The target is an HPr domain-containing protein from Metabacillus.

Target sequence: MRVKDIKITQNLSVTKLIELTEVANKFESEIHIVGKHYKVDAKSLMGLLATIRNEEVTILTKGEDEEEAIKEFIKLLI

Starting nanobody, numbered sequentially along the chain: QVQLVESGGGLVQSGDSLRLSCTASGRLSNFLSVGWYRQAPGKRRELVADITILGVTNYADSVKGRFTISRDNTKDTVYLQMNSLKPEDTAVYYCNAIGLSTLGQYWGKGTQVTVSS

Predicted complex (target, then binder):
């Protein structure tokens, strides 16, 4: 399992959230975003739409490609 | 097949307000989101604000506190209330919608907003 704390600096437009889910779905690993009051599956567009905020979050990846997944996914948020 | 019609643009002075309207040819419930982008001459098109089917709003930092996006599902219309306009807000403003099922993007023709000093 890989864990990284970041501050989201990118604007979280719907187009960005679609991009996040498309990139997340390329990886075998589970990818979760943990915010102040939520934990959301990064592969779920409706989940992201309902929950994600510009705040400090923890990114969690777990799976065979977890190291590449966390590296590539975080690039979309910072 | 989807048509988005913008209205409400114009020439105003710095500090003035304008309200833009975007009316969809179909139901707003057919869209995951509806929003506004703008493009000034020589610049890339940038997000101004969007509002999702869940009612969640998102704003560019440059407009936070000055602009408000809202929707009226009974009129299938999304509004952008633009207060405290600055010359830097001068651009063509485009309505954008994202289809709920296809995630396809639809664009209006744009409406010019010009803010003079």
């Amino acid at each position: 399992m890989r864990v990284k704390d970041i501050k989201i600096t990118q604007n979280l437009s719907v187009t960005k959230l679609i991009e996040l889910t498309e990139v997340a779905n390329k990886f075998e690993s589970e990818i979760h975003i943990v915010g102040k009051h939520y934990k959301v599956d990064a592969k779920s567009l409706m989940g992201l739409l309902a929950t994600i905020r510009n705040e400090e979050v923890t990114i969690l990846t777990k799976g065979e490609d977890e190291e590449e997944a966390i590296k590539e996914f975080i690039k979309l948020l910072i | 097949q989807v048509q988005l019609v913008e209205s409400g643009g114009g020439l105003v002075q710095s500090g003035d307000s304008l309200r833009l309207s975007c009316t969809a040819s179909g139901r707003l419930s057919n869209f995951l989101s509806v929003g506004w982008y703008r493009q000034a001459p020589g610049k890339r098109r940038e997000l101004v604000a969007d509002i999702t089917i869940l009612g969640v709003t998102n704003y560019a930092d440059s407009v936070k506190g000055r602009f408000t996006i809202s929707r009226d599902n009974t009129k299938d219309t999304v509004y952008l209330q633009m207060n405290s306009l600055k010359p830097e807000d001068t651009a063509v403003y485009y309505c954008n919608a994202i289809g709920l099922s296809t995630l396809g993007q639809y664009w209006g023709k744009g409406t010019q907003v010009t803010v003079s000093s």

All structures and outcomes here are computed predictions rather than measurements, and real binding may differ.

## Round 1: position 50

Arginine in place of Asp50, in the nanobody's CDR2, is predicted to diminish binding sharply. The aspartate hydrogen-bonds to the backbone of target Val14, whereas the arginine variant cannot be placed on the target with any confidence. A carboxylate is a good acceptor for a backbone NH. Arginine's side chain is a donor and much longer, so it probably loses the bond and crowds the site as well. The starting design stays.

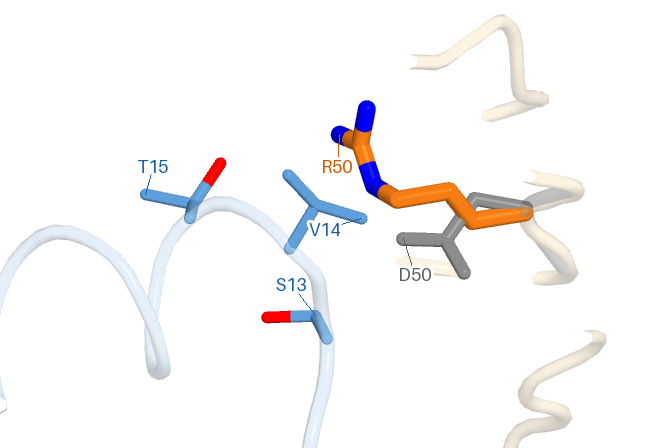
Arginine (orange) in place of Asp50 (gray), with the variant laid onto the earlier pose and target Ser13, Val14 and Thr15 in blue. Here and below, any dashes link polar atoms that lie close in one sampled model; a bond that most other predictions lack is treated as absent in the text.

## Round 2: positions 54 and 98

With phenylalanine in place of Leu54 in CDR2 and leucine in place of Ile98 in CDR3, the modelled interface deteriorates severely. In the starting design, Leu54 lies against target Met46, Leu49 and Ala50, and Ile98 against target Val14 and Ile18. The variant has no reliable pose. Both mutations keep the side chains hydrophobic, which suggests that shape matters, although we cannot tell whether the ring or the shifted branch is responsible. Neither is kept.

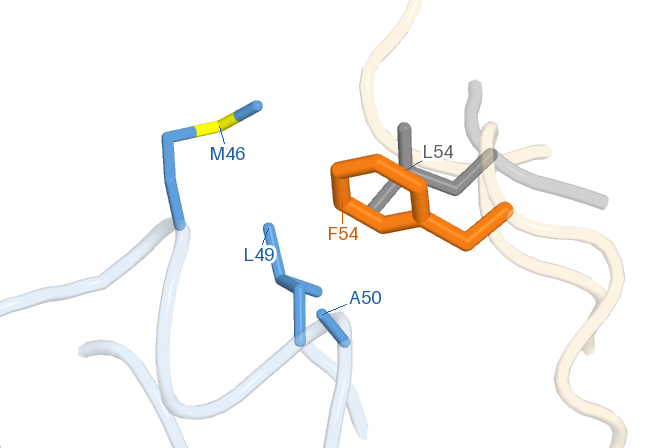
Phenylalanine in place of Leu54, beside target Met46, Leu49 and Ala50.

## Round 3: positions 32 and 58

Methionine in place of Leu32 in CDR1, together with isoleucine in place of Asn58 in CDR2, is predicted to destabilize the complex, and both are dropped. Leu32 touches target Val14 and Leu49, while Asn58 hydrogen-bonds to target Asn11. Where the new side chains would sit is uncertain. Isoleucine has no polar group to make that bond, and flexible methionine may fit less snugly than leucine, so either could account for the loss.

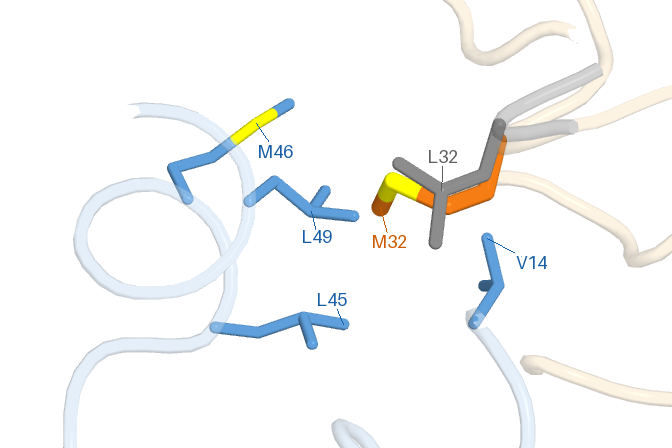
Methionine in place of Leu32, with target Val14, Leu45, Met46 and Leu49.

## Round 4: positions 58 and 103

Proline in place of Asn58 and isoleucine in place of CDR3's Leu103 are predicted to diminish binding greatly. The starting design has Asn58 bonded to target Asn11 and Leu103 resting on target Ile18 and Leu45, but no convincing arrangement emerges for the variant. Proline removes the side-chain amide and might also distort the neighboring binder residue Tyr59, whose backbone bonds to the same Asn11. The effect of the isoleucine cannot be separated from this, and neither mutation goes forward.

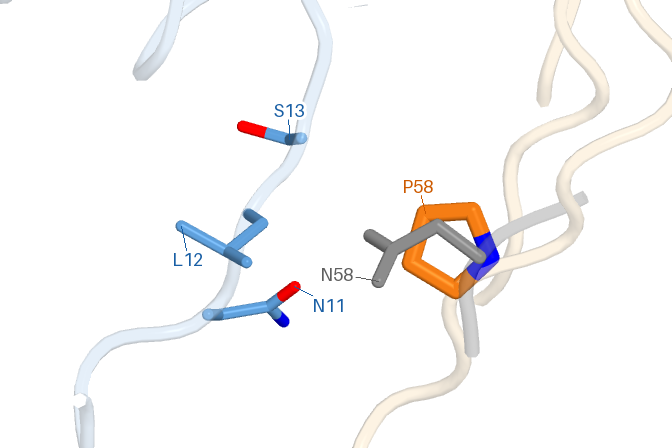
Proline in place of Asn58, near target Asn11, Leu12 and Ser13.

## Round 5: position 33

Threonine in place of Ser33, in CDR1, makes the modelled interface deteriorate steeply, so the starting design remains the best so far. Ser33 sits against target Val14, and with threonine the nanobody no longer finds a well-defined position. Threonine keeps the hydroxyl and adds only a methyl group on the beta carbon. So large an effect from so small an addition suggests very little spare room here.

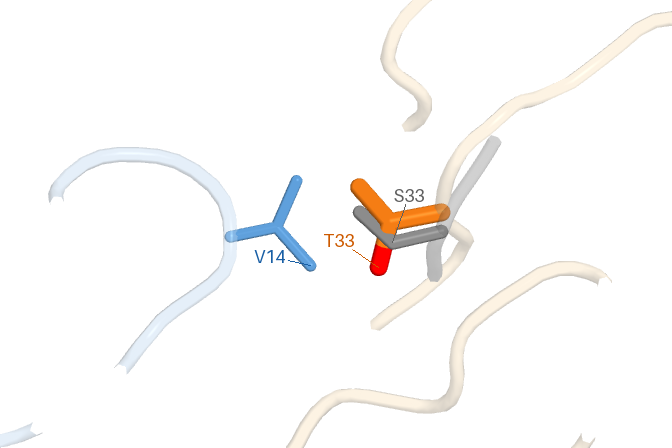
Threonine in place of Ser33, next to target Val14.

## Round 6: positions 52 and 105

Asparagine in place of Thr52 in CDR2, along with serine in place of Gln105 in CDR3, is predicted to boost binding. Thr52 simply leans on target Leu49. Asn52 keeps that contact and adds a hydrogen bond to the Leu49 backbone, plausibly because its amide reaches farther than threonine's hydroxyl. Gln105 only grazes target Thr15, and Ser105 makes no consistent contact. The new bond is an attractive explanation, but the two mutations are not tested apart. Both are carried forward in the best design so far.

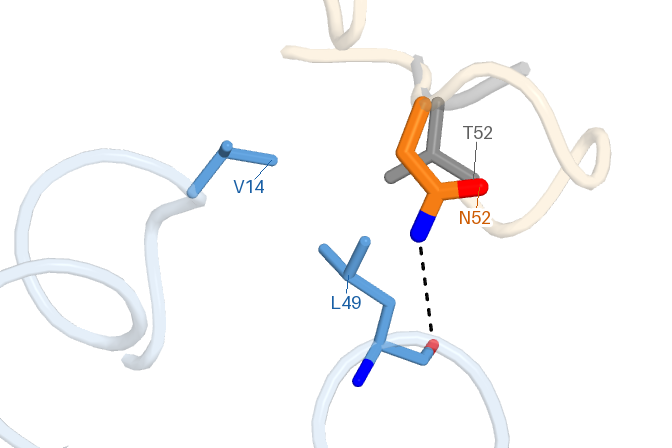
Asparagine in place of Thr52, with target Val14 and Leu49.

## Round 7: positions 33 and 98

On this new background, threonine in place of Ser33 and leucine in place of Ile98 are predicted to destabilize the complex severely. Before the mutations, both residues touch target Val14, with Ile98 also reaching target Thr15 and Ile18. Afterwards the pose is too uncertain to read. Threonine alone is damaging in round 5 and could explain the whole result, so we learn little about Leu98. The pair is discarded.

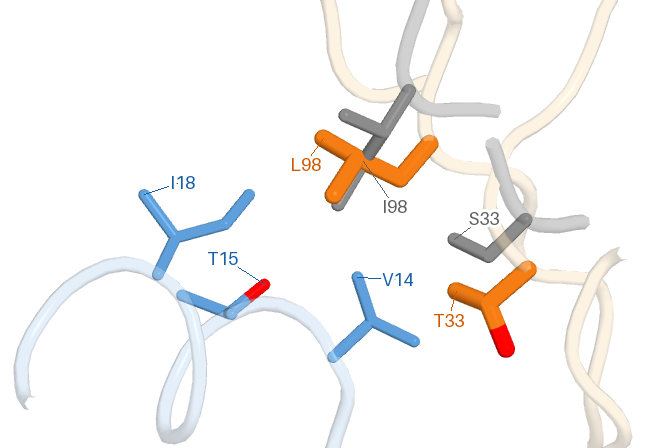
Leucine in place of Ile98 and threonine in place of Ser33, with target Val14, Thr15 and Ile18.

## Round 8: positions 33 and 54

With asparagine in place of Ser33 and proline in place of Leu54, the modelled interface deteriorates drastically, and neither is retained. The variant gives no trustworthy contacts, so we have to reason from the old ones. Asparagine is bulkier than serine and may not fit against target Val14. Proline would probably give up much of leucine's reach across target Met46, Leu49 and Ala50, and it could also bend CDR2.

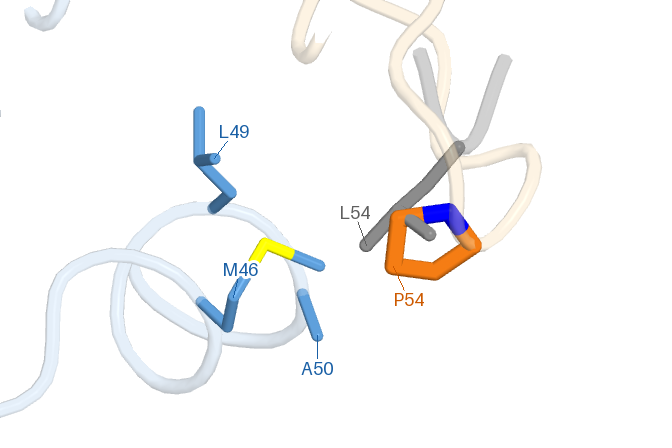
Proline in place of Leu54, beside target Met46, Leu49 and Ala50.

## Round 9: positions 52 and 103

Aspartate in place of Asn52, combined with tyrosine in place of Leu103, is predicted to diminish binding greatly. In the best design so far, Asn52 bonds to the backbone of target Leu49 and Leu103 contacts target Ile18. The variant's placement is unresolved. If Asn52 donates its hydrogen bond to a backbone carbonyl, a charged aspartate could not do the same despite its similar shape. Tyrosine may also be too large for the spot beside Ile18. Both are left behind.

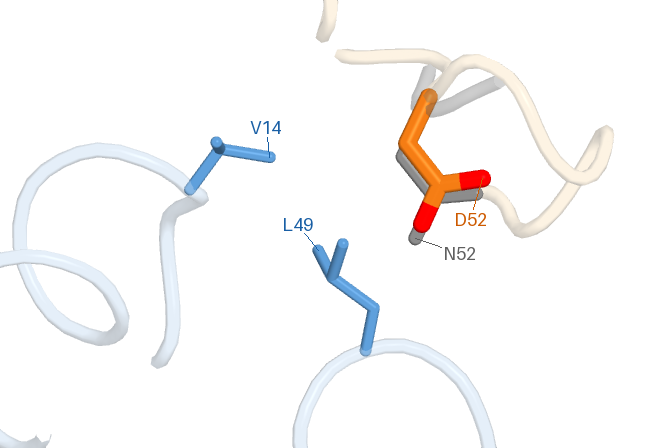
Aspartate in place of Asn52, with target Val14 and Leu49.

## Round 10: positions 33 and 99

Putting threonine in place of both Ser33 and CDR3's Gly99 is predicted to destabilize the complex heavily, and the best design so far is unchanged. Ser33 meets target Val14, Gly99 has no regular target partner, and the variant does not settle into a credible pose. Crowding at position 33 would again be enough. Losing glycine might also restrict the CDR3 backbone, but this pairing cannot show that.

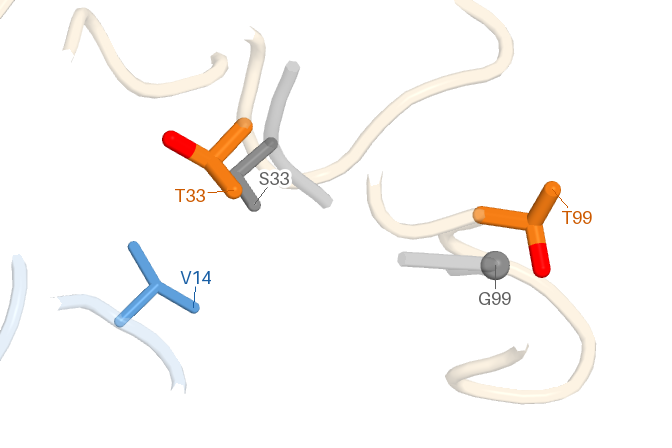
Threonine in place of both Ser33 and Gly99, with target Val14.

## Round 11: positions 31 and 104

With leucine in place of Phe31 in CDR1 and alanine in place of Gly104 in CDR3, the modelled interface improves. Neither position has a persistent contact with the target before or after, so the contacts do not explain the gain. Each adjoins a binder residue that does touch the target, Leu32 and Leu103 respectively, and an indirect effect on loop shape is conceivable. Both mutations join Asn52 and Ser105 in the best design so far.

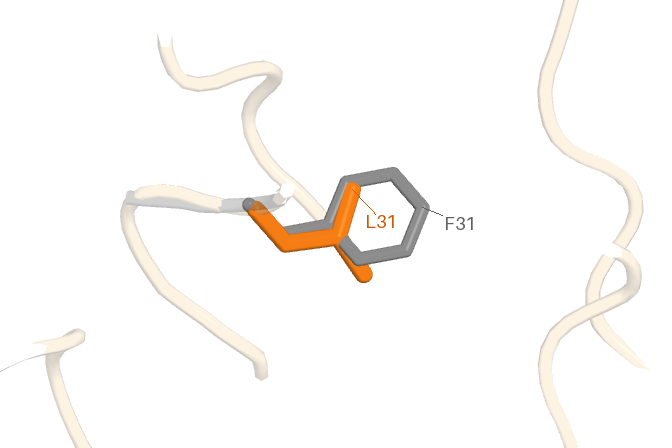
Leucine in place of Phe31, with no target residue close enough to be drawn.

## Round 12: positions 50 and 103

Leucine in place of Asp50 and tryptophan in place of Leu103 are predicted to diminish binding drastically. Asp50 holds its hydrogen bond to the backbone of target Val14, and Leu103 at this stage lies against target Ile18 and Leu45. No dependable pose is found once they are replaced. Leucine, like arginine in round 1, cannot accept that bond, while tryptophan may overfill a site suited to an aliphatic side chain. Neither is adopted.

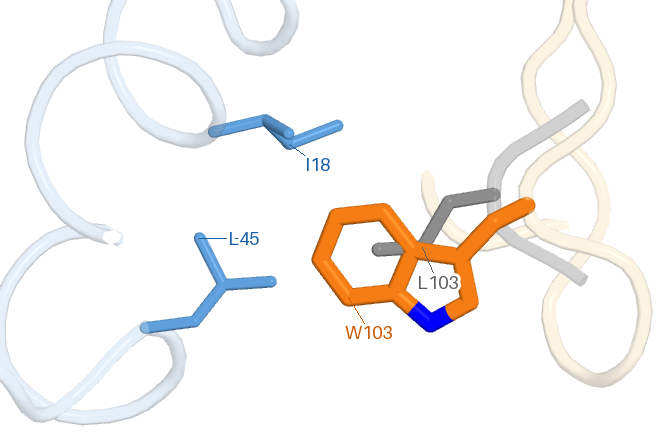
Tryptophan in place of Leu103, overlaid on the earlier pose with target Ile18 and Leu45.

## Round 13: position 52

Tyrosine in place of Asn52, on its own, is predicted to destabilize the complex severely. Asparagine both touches target Leu49 and bonds to its backbone, whereas the tyrosine variant cannot be positioned reliably. Since threonine and asparagine are both accommodated here, the likely problem is size: the ring needs much more space and carries its hydroxyl well beyond the amide's position. Asn52 stays.

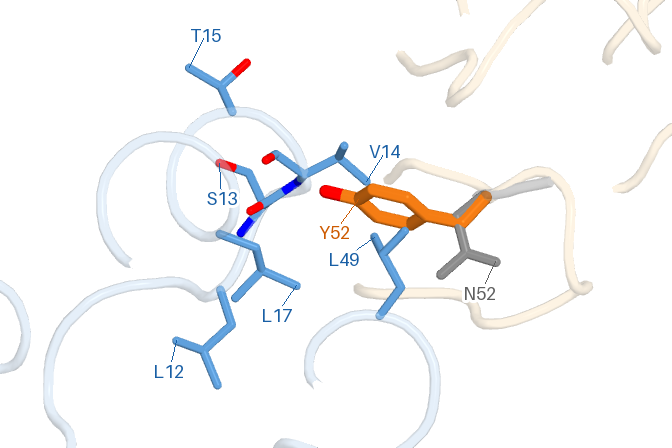
Tyrosine in place of Asn52, overlaid on the earlier pose with target Leu12, Ser13, Val14, Thr15, Leu17 and Leu49.

## Round 14: positions 30 and 52

When aspartate goes in place of both Asn30 in CDR1 and Asn52, the modelled interface deteriorates sharply. Asn30 makes no lasting target contact, while Asn52 has its bond to target Leu49. The variant's own contacts are unclear. As in round 9, exchanging the amide at 52 for a negative charge is a reasonable suspect, though Asp52 is never tried alone. The mutations are set aside.

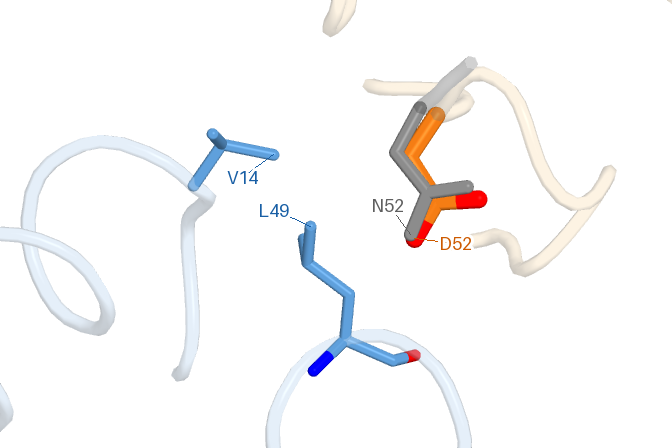
Aspartate in place of Asn52, near target Val14 and Leu49.

## Round 15: positions 33 and 52

Methionine in place of Ser33, paired with tyrosine in place of Asn52, is predicted to diminish binding steeply, and neither is kept. Two compact residues, facing target Val14 and Leu49 respectively, become bulky ones, and the docking geometry becomes uncertain. Tyrosine alone causes a large loss in round 13, so the cost of methionine is unknown, even if crowding seems likely.

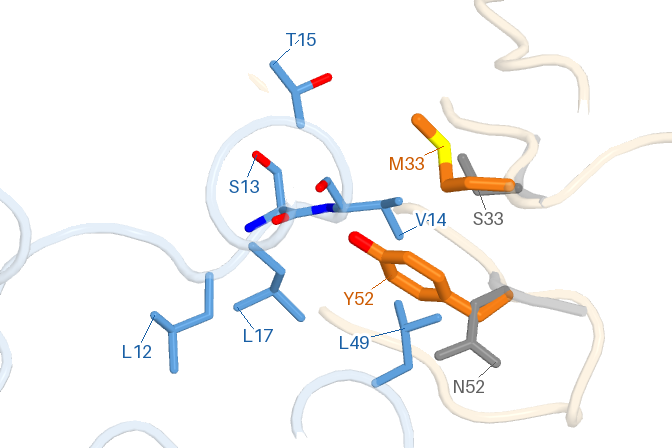
Tyrosine in place of Asn52 and methionine in place of Ser33, overlaid on the earlier pose with target Leu12, Ser13, Val14, Thr15, Leu17 and Leu49.

## Round 16: position 33

Alanine in place of Ser33 is predicted to stabilize the complex, and it is kept. Alanine rests against target Val14 just as serine does, so the gain involves no new partner. Serine's hydroxyl makes no hydrogen bond to the target, and removing it probably leaves a smaller, nonpolar surface better matched to valine. This reading also fits the losses with the larger threonine and in the pairs containing asparagine or methionine.

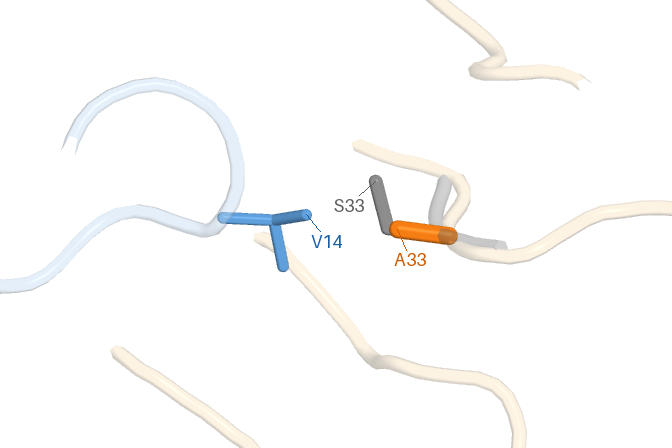
Alanine in place of Ser33, next to target Val14.

## The resulting design

The best design overall comes from round 16: QVQLVESGGGLVQSGDSLRLSCTASGRLSNLLAVGWYRQAPGKRRELVADINILGVTNYADSVKGRFTISRDNTKDTVYLQMNSLKPEDTAVYYCNAIGLSTLASYWGKGTQVTVSS

It carries leucine in place of Phe31, alanine in place of Ser33, asparagine in place of Thr52, alanine in place of Gly104 and serine in place of Gln105. Its modelled interface improves greatly on the starting one, although it is predicted with only moderate confidence.

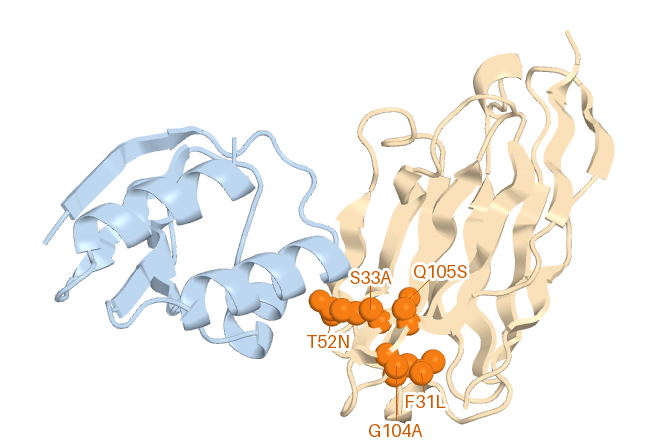
The whole final complex, with the target pale blue, the nanobody pale orange and the side chains that differ from the start as orange spheres.

## What this target wants from a binder

The predictions favor closely fitting aliphatic side chains over the target's hydrophobic, helical patch. Binder Leu32, Ala33 and Ile98 gather around target Val14. Binder Ile98 and Leu103 cover target Ile18, and binder Leu54 spans target Met46, Leu49 and Ala50. The clearest preference is at binder position 33, where alanine does best and even threonine appears too large.

They also favor short polar side chains at the hydrogen-bonding positions: binder Asp50 for the backbone of target Val14, Asn52 for the backbone of target Leu49, and Asn58 for target Asn11. The backbone of binder Tyr59 also bonds to Asn11, and framework Leu47 touches target Ser13, though neither binder residue is varied.

The mutations to avoid on direct evidence are threonine at 33, arginine at 50 and tyrosine at 52. Aspartate at 52, leucine at 50, proline at 54 or 58, aromatic rings at 54 or 103, and even conservative hydrophobic swaps at 32, 98 and 103 also look unfavorable, but are seen only in pairs. Overall, the predictions favor preserving the close fit and the hydrogen bonds, with room for gains at neighboring loop positions such as 31 and 104.